Designing a nanobody against a PqqD family peptide chaperone

The target is an HPr-rel-A system PqqD family peptide chaperone from Roseateles, or possibly one domain of it. The site spans helices and loops, where a small hydrophobic patch sits among many glutamates.

Target sequence: MVPLDDGSGGLSRWFSLRPKRLIWKSYDDGCVFFDLDSAETRLVSPLGHFLLEHLSRHLGGLLGADLVLRVHEEEPEVPMPECQAEVREALEALLAAGLLTSEPCAS

Starting nanobody (VHH) sequence: QVQLVESGGGLVQAGGSLRLSCAASGITLSSYIVAWYRQDPGKQRALVARITSFGSIYYDDSVKGRFTISRDNAKNTVHLQMNSLKPEDTAVYYCNARLPRENEEYWGQGTQVTVSS

In silico complex, binder last:
Amino acid sequence: MVPLDDGSGGLSRWFSLRPKRLIWKSYDDGCVFFDLDSAETRLVSPLGHFLLEHLSRHLGGLLGADLVLRVHEEEPEVPMPECQAEVREALEALLAAGLLTSEPCAS
Amino acid sequence: QVQLVESGGGLVQAGGSLRLSCAASGITLSSYIVAWYRQDPGKQRALVARITSFGSIYYDDSVKGRFTISRDNAKNTVHLQMNSLKPEDTAVYYCNARLPRENEEYWGQGTQVTVSS
């Protein structure tokens, strides 16, 4: 689990795309990425896919707090603690799949 | 023209199951927050279950473990699988689709669910 900041759940950590050659295809219950270099296939949740697309438009990376806020704008009916937990879980899965890097906010 | 059509309601004995369906035309449900509401006579509609476009799911405490909401994006449909039905589940069930950023909201006409003891 990547903390969102240095005292409030990792909100100050930066997340950015790791360069990868991927092909993807959408299905009813998510998206599948095929990694052209490793020949691995991974199922990514719809939230994971949204996060990847959003980060692709911010190549310098985004703060975990900003990612949570952006997701909350799309689903404002979800309470903020639940949204934070869902985004944290999705980011962890993307990190484990090697699709992101994460760095602490240095100042 | 946007239309949500519920189906799958009916009369069932306690302990039985029903599968409600909400089929949409005029919109692509995968982009919407979709919910099932219930309405008891003389009361306002109450949220039963909700699924967001990201797959986040909410259930009212009274139905957790018994009801399952799901999407079938290929058929532009959302389902509510209702298991272990109780007489208190008797109500009119409505499909609702919302796109909050665009302030869009649509309702179906409702389907009656009646659970006999």
């Amino acid at each position: 689990m990547v903390p969102l900041d240095d005292g409030s759940g990792g909100l100050s950590r930066w997340f950015s795309l790791r360069p990868k050659r991927l092909i993807w295809k959408s299905y009813d219950d998510g998206c599948v990425f095929f990694d052209l270099d490793s020949a691995e296939t991974r199922l990514v949740s719809p939230l994971g896919h949204f996060l990847l697309e959003h980060l692709s438009r911010h190549l310098g990376g985004l703060l975990g707090a900003d990612l949570v806020l952006r997701v909350h704008e799309e689903e404002p009916e979800v309470p903020m603690p639940e949204c934070q937990a869902e985004v944290r879980e999705a980011l962890e899965a993307l990190l484990a799949a090697g699709l992101l890097t994460s760095e602490p906010c240095a100042s | 023209q946007v239309q949500l059509v519920e189906s799958g309601g009916g009369l069932v004995q306690a302990g039985g199951s029903l599968r409600l369906s909400c089929a949409a035309s005029g919109i692509t449900l995968s982009s919407y927050i979709v919910a099932w509401y219930r309405q008891d006579p003389g009361k306002q509609r109450a949220l039963v279950a909700r699924i967001t476009s990201f797959g986040s799911i909410y259930y009212d405490d009274s139905v957790k473990g018994r009801f399952t909401i799901s999407r079938d994006n290929a058929k532009n449909t959302v389902h509510l699988q209702m298991n272990s039905l109780k007489p208190e589940d008797t109500a009119v069930y409505y499909c609702n689709a919302r796109l909050p950023r665009e302030n869009e909201e649509y309702w179906g006409q409702g389907t009656q669910v009646t659970v006999s003891s």

Residues are numbered sequentially along each chain, not by an antibody scheme. Every structure and outcome here is predicted by computer, and none is measured.

In the starting model, the binder's Phe54 in CDR2 rests on target Leu47, Phe50, Val71, Glu74 and Glu75. In CDR3, Arg98 and Arg101 form salt bridges to target Glu77 and Glu74, respectively. Each step mutates the best design so far, called the reference, and is compared with it.

1. G55L, in CDR2, comes out behind the starting design in the prediction. Gly55 has no steady contact with the target, and with leucine there the binder cannot be placed confidently. Glycine may allow a loop shape that leucine strains in this design, but the contacts give no explanation.

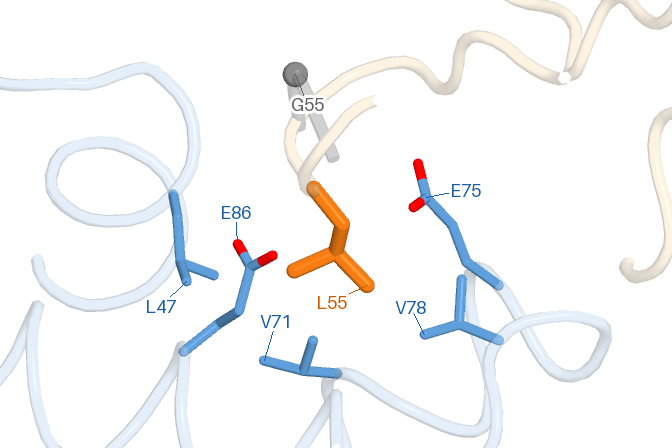
G55L near target Leu47, Val71 and Glu75, with the old side chain gray, the new one orange and target residues blue. Each close-up shows one of several predicted models, with close polar atoms joined by dashes; the text goes by what most predictions agree on, which may be fewer bonds.

2. R50K+R101K is a predicted loss. In the reference, Arg50 of CDR2 grazes target Glu77 and Val78, while Arg101 pairs with target Glu74 but lies near the like charge of Arg70. The variant has no reliable pose. Both lysines keep the positive charge, so charge alone seems insufficient at one or both positions.

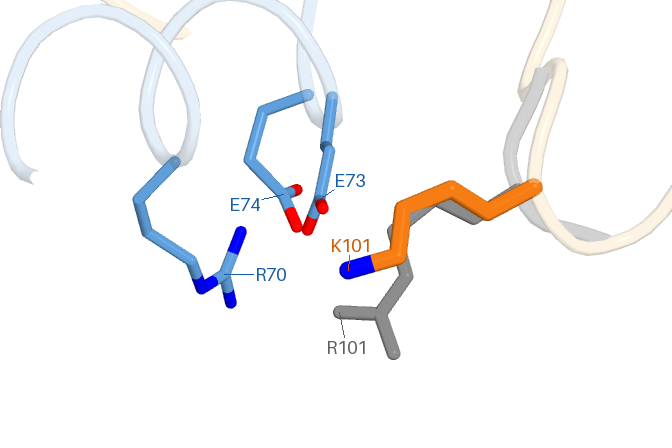
R101K near target Arg70, Glu73 and Glu74, with the variant laid onto the earlier pose.

3. S56R+R101H comes out ahead in the prediction and becomes the reference. In CDR2, Ser56 hydrogen-bonds to target Glu82 and Glu86, whereas Arg56 forms salt bridges to Glu75 and Glu86. His101 gives up the bridge to target Glu74 and packs against Arg70, plausibly easing repulsion because histidine is mostly neutral. The pose shifts: binder Ile33, Thr52 and Ser53 gain contacts with target Glu74, Thr52 leaves target Glu75, and framework Asn73 loses its hydrogen bond to target Asp28. This step alone cannot divide the credit.

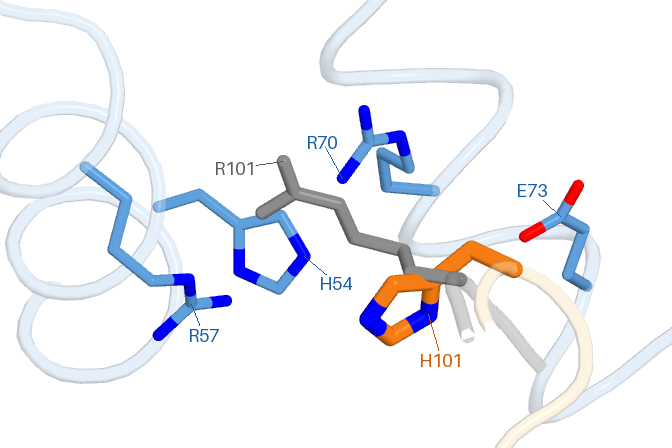
R101H near target His54, Arg57 and Arg70, with the old binder laid onto the new pose.

4. I33V, in CDR1, brings a predicted gain and is carried forward. Valine is one carbon smaller than isoleucine, and both lean on target Glu74, so the contacts do not explain the difference. The shorter side chain may simply fit more easily beside that glutamate.

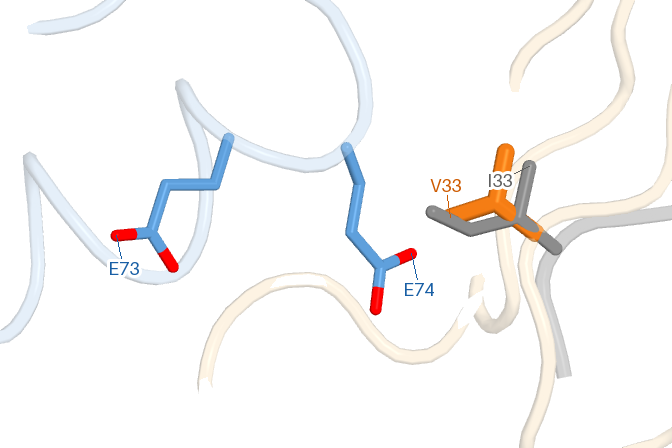
I33V beside target Glu73 and Glu74.

5. G55L, tried on the updated reference, falls far behind in the prediction. Unlike glycine, the leucine reaches target Asp29 and Pro46, but binder Tyr58 loses its packing against target Glu77. A new contact in one part of CDR2 may come at the expense of another.

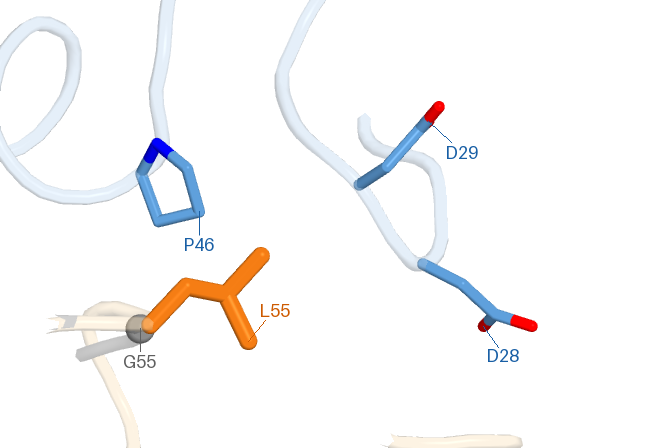
G55L near target Asp28, Asp29 and Pro46, with the old binder laid onto the new pose.

6. R56S+H101R, which restores two starting residues, gives a large predicted loss. Arg56's salt bridges, to target Glu75, Glu82 and Glu86 in the current reference, give way to a serine hydrogen bond with Glu86. Position 101 trades packing on target His54 for a bridge to Glu74, again close to the positive Arg70. The pose shifts, and binder Val33 and Arg50 lose their contacts with target Glu74.

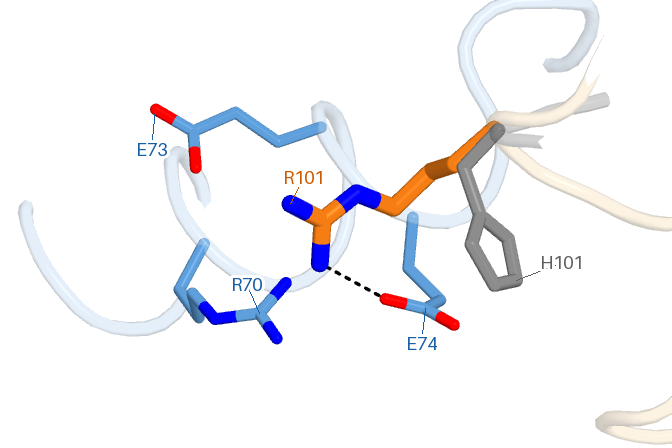
H101R near target Arg70, Glu73 and Glu74, with the old binder laid onto the new pose.

7. H101R alone also comes out far behind in the prediction. His101 lies against target His54, while the arginine only brushes Arg70 and Glu73. This isolates a preference for histidine over arginine at this CDR3 position. Although the site is acidic overall, the target's Arg70 probably makes this corner a poor place for a long, positive side chain.

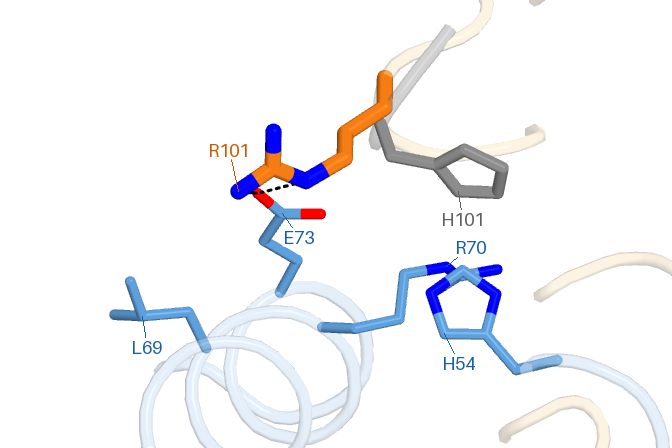
H101R among target His54, Leu69, Arg70 and Glu73.

8. R50E+Y58F, both in CDR2, produces a large predicted loss. In the reference, Arg50 hydrogen-bonds to the backbone of target Glu74, packs against Glu75 and forms a salt bridge with Glu77, which binder Tyr58 also touches. The variant finds no convincing placement. A glutamate facing these acids would be expected to repel them, though removing the tyrosine hydroxyl may contribute.

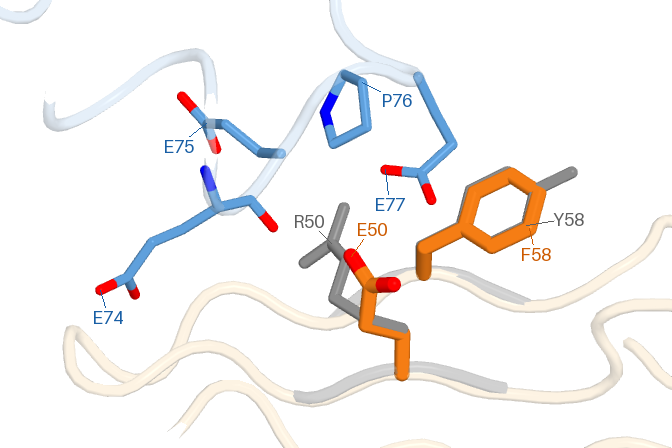
R50E+Y58F near target Glu74, Glu75 and Glu77, with the variant laid onto the earlier pose.

9. With R50K+S53Y, the design lands far behind in the prediction, and its pose is uncertain. Lysine lacks the broad, hydrogen-bonding head that arginine offers to the target's acidic stretch. Ser53 in CDR2 holds target Glu74 through both backbone and side chain, a close arrangement that a bulky tyrosine could disrupt. Either mutation could be responsible.

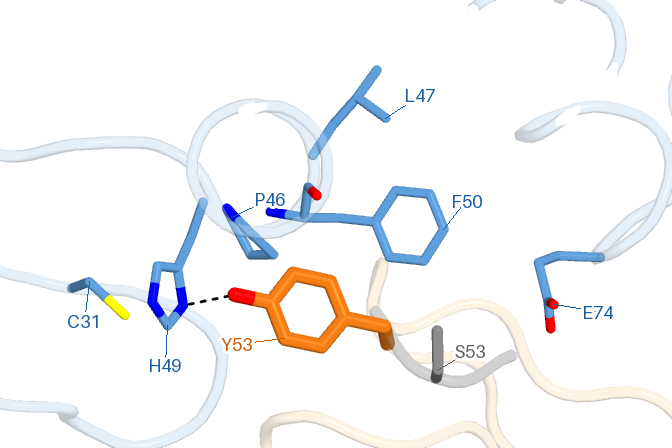
S53Y with target Pro46, Leu47, Phe50 and Glu74.

10. F54L+R56Y is a large predicted loss. Phe54 covers the target's hydrophobic Pro46, Leu47, Phe50 and Val71, and leucine has less surface to offer there. Tyrosine, being uncharged, cannot replace Arg56's salt bridges. No dependable pose emerges, and the two effects cannot be separated.

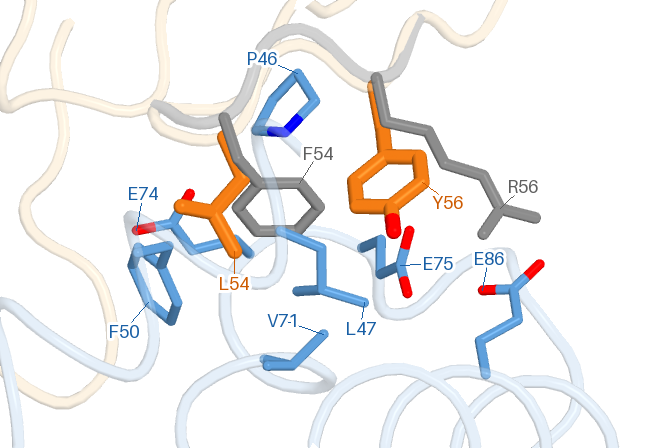
F54L+R56Y near target Leu47, Phe50, Val71, Glu75 and Glu86, with the variant laid onto the earlier pose.

11. S53Y+R56Q leaves the design far behind in the prediction. It replaces both the small serine bonded to target Glu74 and the arginine paired with Glu75, Glu82 and Glu86. Glutamine can donate hydrogen bonds but brings no charge. Crowding and lost attraction are both plausible, although the modelled complex is too uncertain to show either.

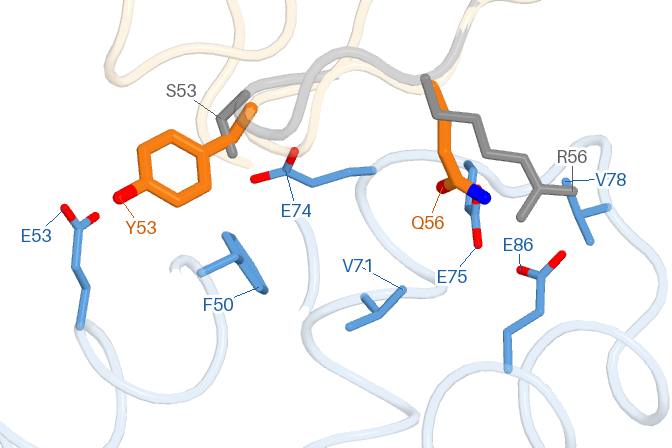
S53Y+R56Q near target Phe50, Glu74, Glu75 and Glu86, with the variant laid onto the earlier pose.

12. R50M+Y58T results in a large predicted loss. Methionine keeps much of arginine's length but cannot form its salt bridge to target Glu77, and threonine may be too short to reach that residue as tyrosine does. The binder has no well-defined position, perhaps because both contacts with this glutamate are disturbed together.

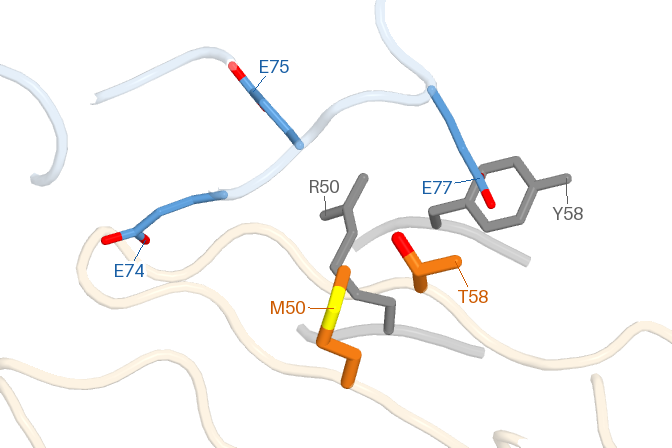
R50M+Y58T with target Glu74, Glu75 and Glu77.

13. R98Y+H101F, both in CDR3, comes out behind in the prediction. Arg98 only skims target Glu73 and Glu74 in the reference, and Tyr98 makes no lasting contact. Phe101 lies against target Leu69, Arg70 and Glu73 instead of His54. Touching more residues is not necessarily better, and the nonpolar ring may be a poor match for these mostly charged neighbours.

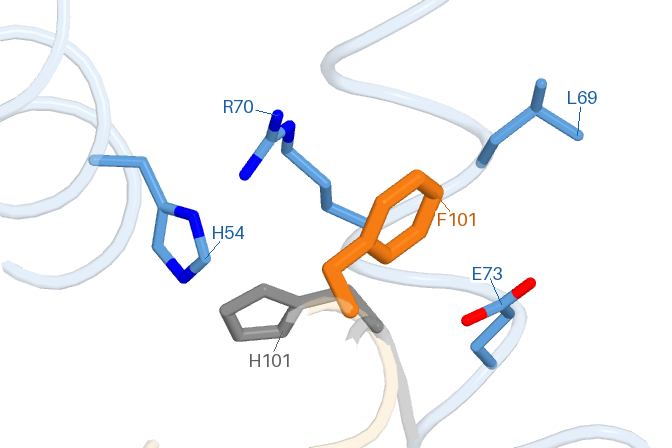
H101F among target His54, Leu69, Arg70 and Glu73.

14. For S53T+Y58M, the outcome is a predicted loss. Thr53 keeps serine's hydrogen bonds to target Glu74 and adds packing there, while Met58 touches target Glu77 as tyrosine does. However, binder Phe54 loses contact with target Glu75. That hints at a subtle change in how CDR2 sits, without showing which mutation causes it.

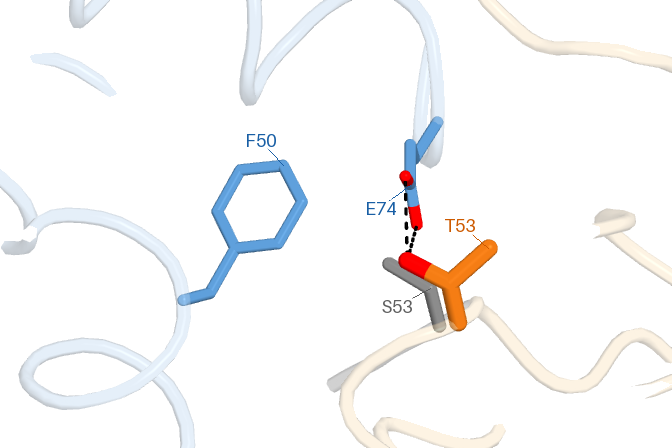
S53T beside target Phe50 and Glu74.

15. R98F comes out about level in the prediction, so the reference keeps its arginine. A marginal contact with target Glu73 and Glu74 disappears, as does binder Arg50's packing on target Glu75. Position 98 appears to contribute little in this pose. This points toward H101F as the cause of the loss in step 13, although that step has tyrosine at 98.

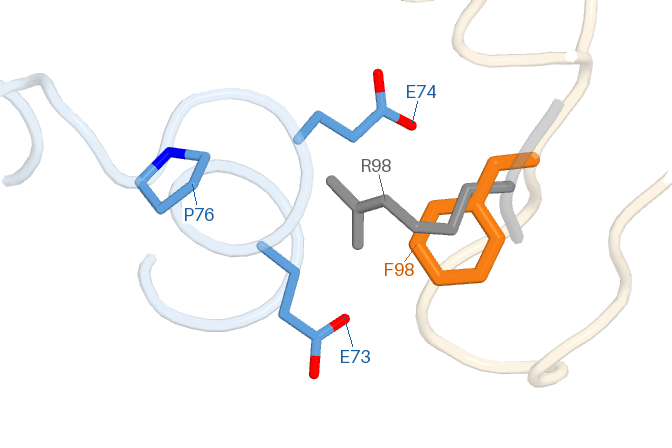
R98F near target Glu73, Glu74 and Pro76.

16. R50G+Y58V falls far behind in the prediction. Glycine removes the whole side chain that engages target Glu74, Glu75 and Glu77, and valine offers Glu77 much less surface than tyrosine. As in steps 8 and 12, removing the charge at 50 while changing 58 leaves no trustworthy pose.

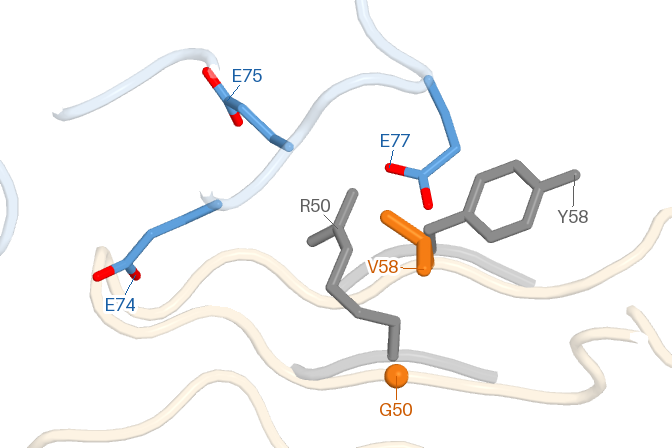
R50G+Y58V near target Glu74, Glu75 and Glu77, with the variant laid onto the earlier pose.

17. R56T on its own causes a large predicted loss. Threonine has neither the reach nor the charge to bridge to target Glu75, Glu82 and Glu86, and the binder no longer settles into a clear position. With nothing else changed, this is the most direct evidence that the modelled interface depends on Arg56.

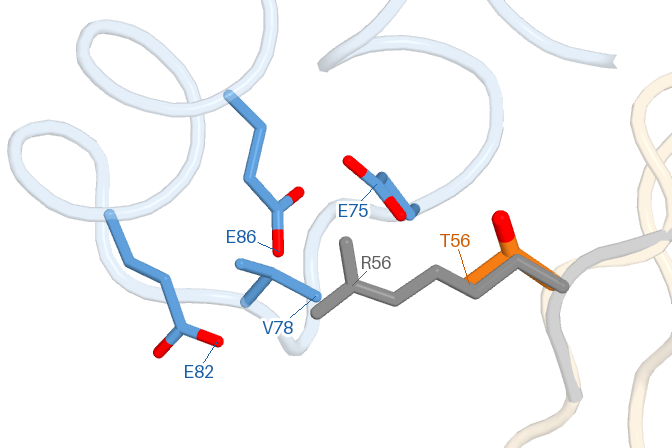
R56T near target Glu75, Glu82 and Glu86, with the variant laid onto the earlier pose.

18. G55L+Y58R comes out ahead in the prediction and becomes the reference. Leu55 rests on target Pro46, where glycine makes no steady contact. Arg58 keeps tyrosine's packing against target Glu77 and adds a salt bridge. Since G55L alone loses in steps 1 and 5, the arginine probably supplies the gain or makes the leucine tolerable, but Y58R is never tested alone.

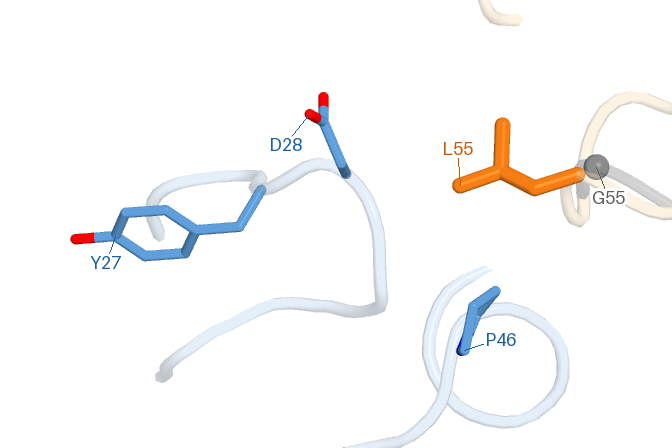
G55L near target Tyr27, Asp28 and Pro46.

The best design overall is the one from step 18, I33V+G55L+S56R+Y58R+R101H. It comes out far ahead of the start in the prediction, with a confidently modelled interface.

Final sequence: QVQLVESGGGLVQAGGSLRLSCAASGITLSSYVVAWYRQDPGKQRALVARITSFLRIRYDDSVKGRFTISRDNAKNTVHLQMNSLKPEDTAVYYCNARLPHENEEYWGQGTQVTVSS

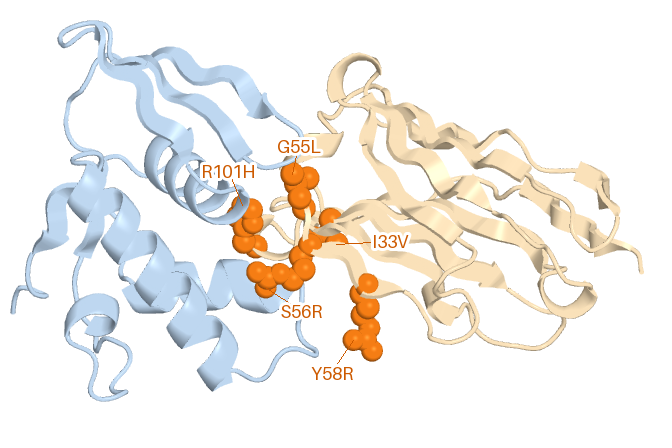
The whole final complex, with the target pale blue, the binder pale orange and side chains that differ from the start as orange spheres.

Against this target, the predictions favor an interface carried by CDR2, with an aromatic ring on the hydrophobic patch and arginines facing the glutamates. Binder Phe54 covers target Pro46, Leu47, Phe50 and Val71. Binder Arg56 pairs with target Glu75 and Glu86, while Arg50 and Arg58 share target Glu77. Around target Glu74, the favored binder residues are small: valine at 33 and a hydrogen-bonding serine at 53. Single mutations support the choices at 33, 56 and 101, whereas the evidence at 50, 53, 54 and 58 comes from paired changes.

The predictions disfavor replacing Arg56 with a neutral residue, and every pair that alters Arg50, enlarges Ser53 or shrinks Phe54 comes out behind. Leucine at 55 is favored only alongside Arg58. Positive charge also needs careful placement, even on so acidic a site: it adds little at binder position 98, and at 101, next to the target's Arg70, the predictions prefer histidine to arginine.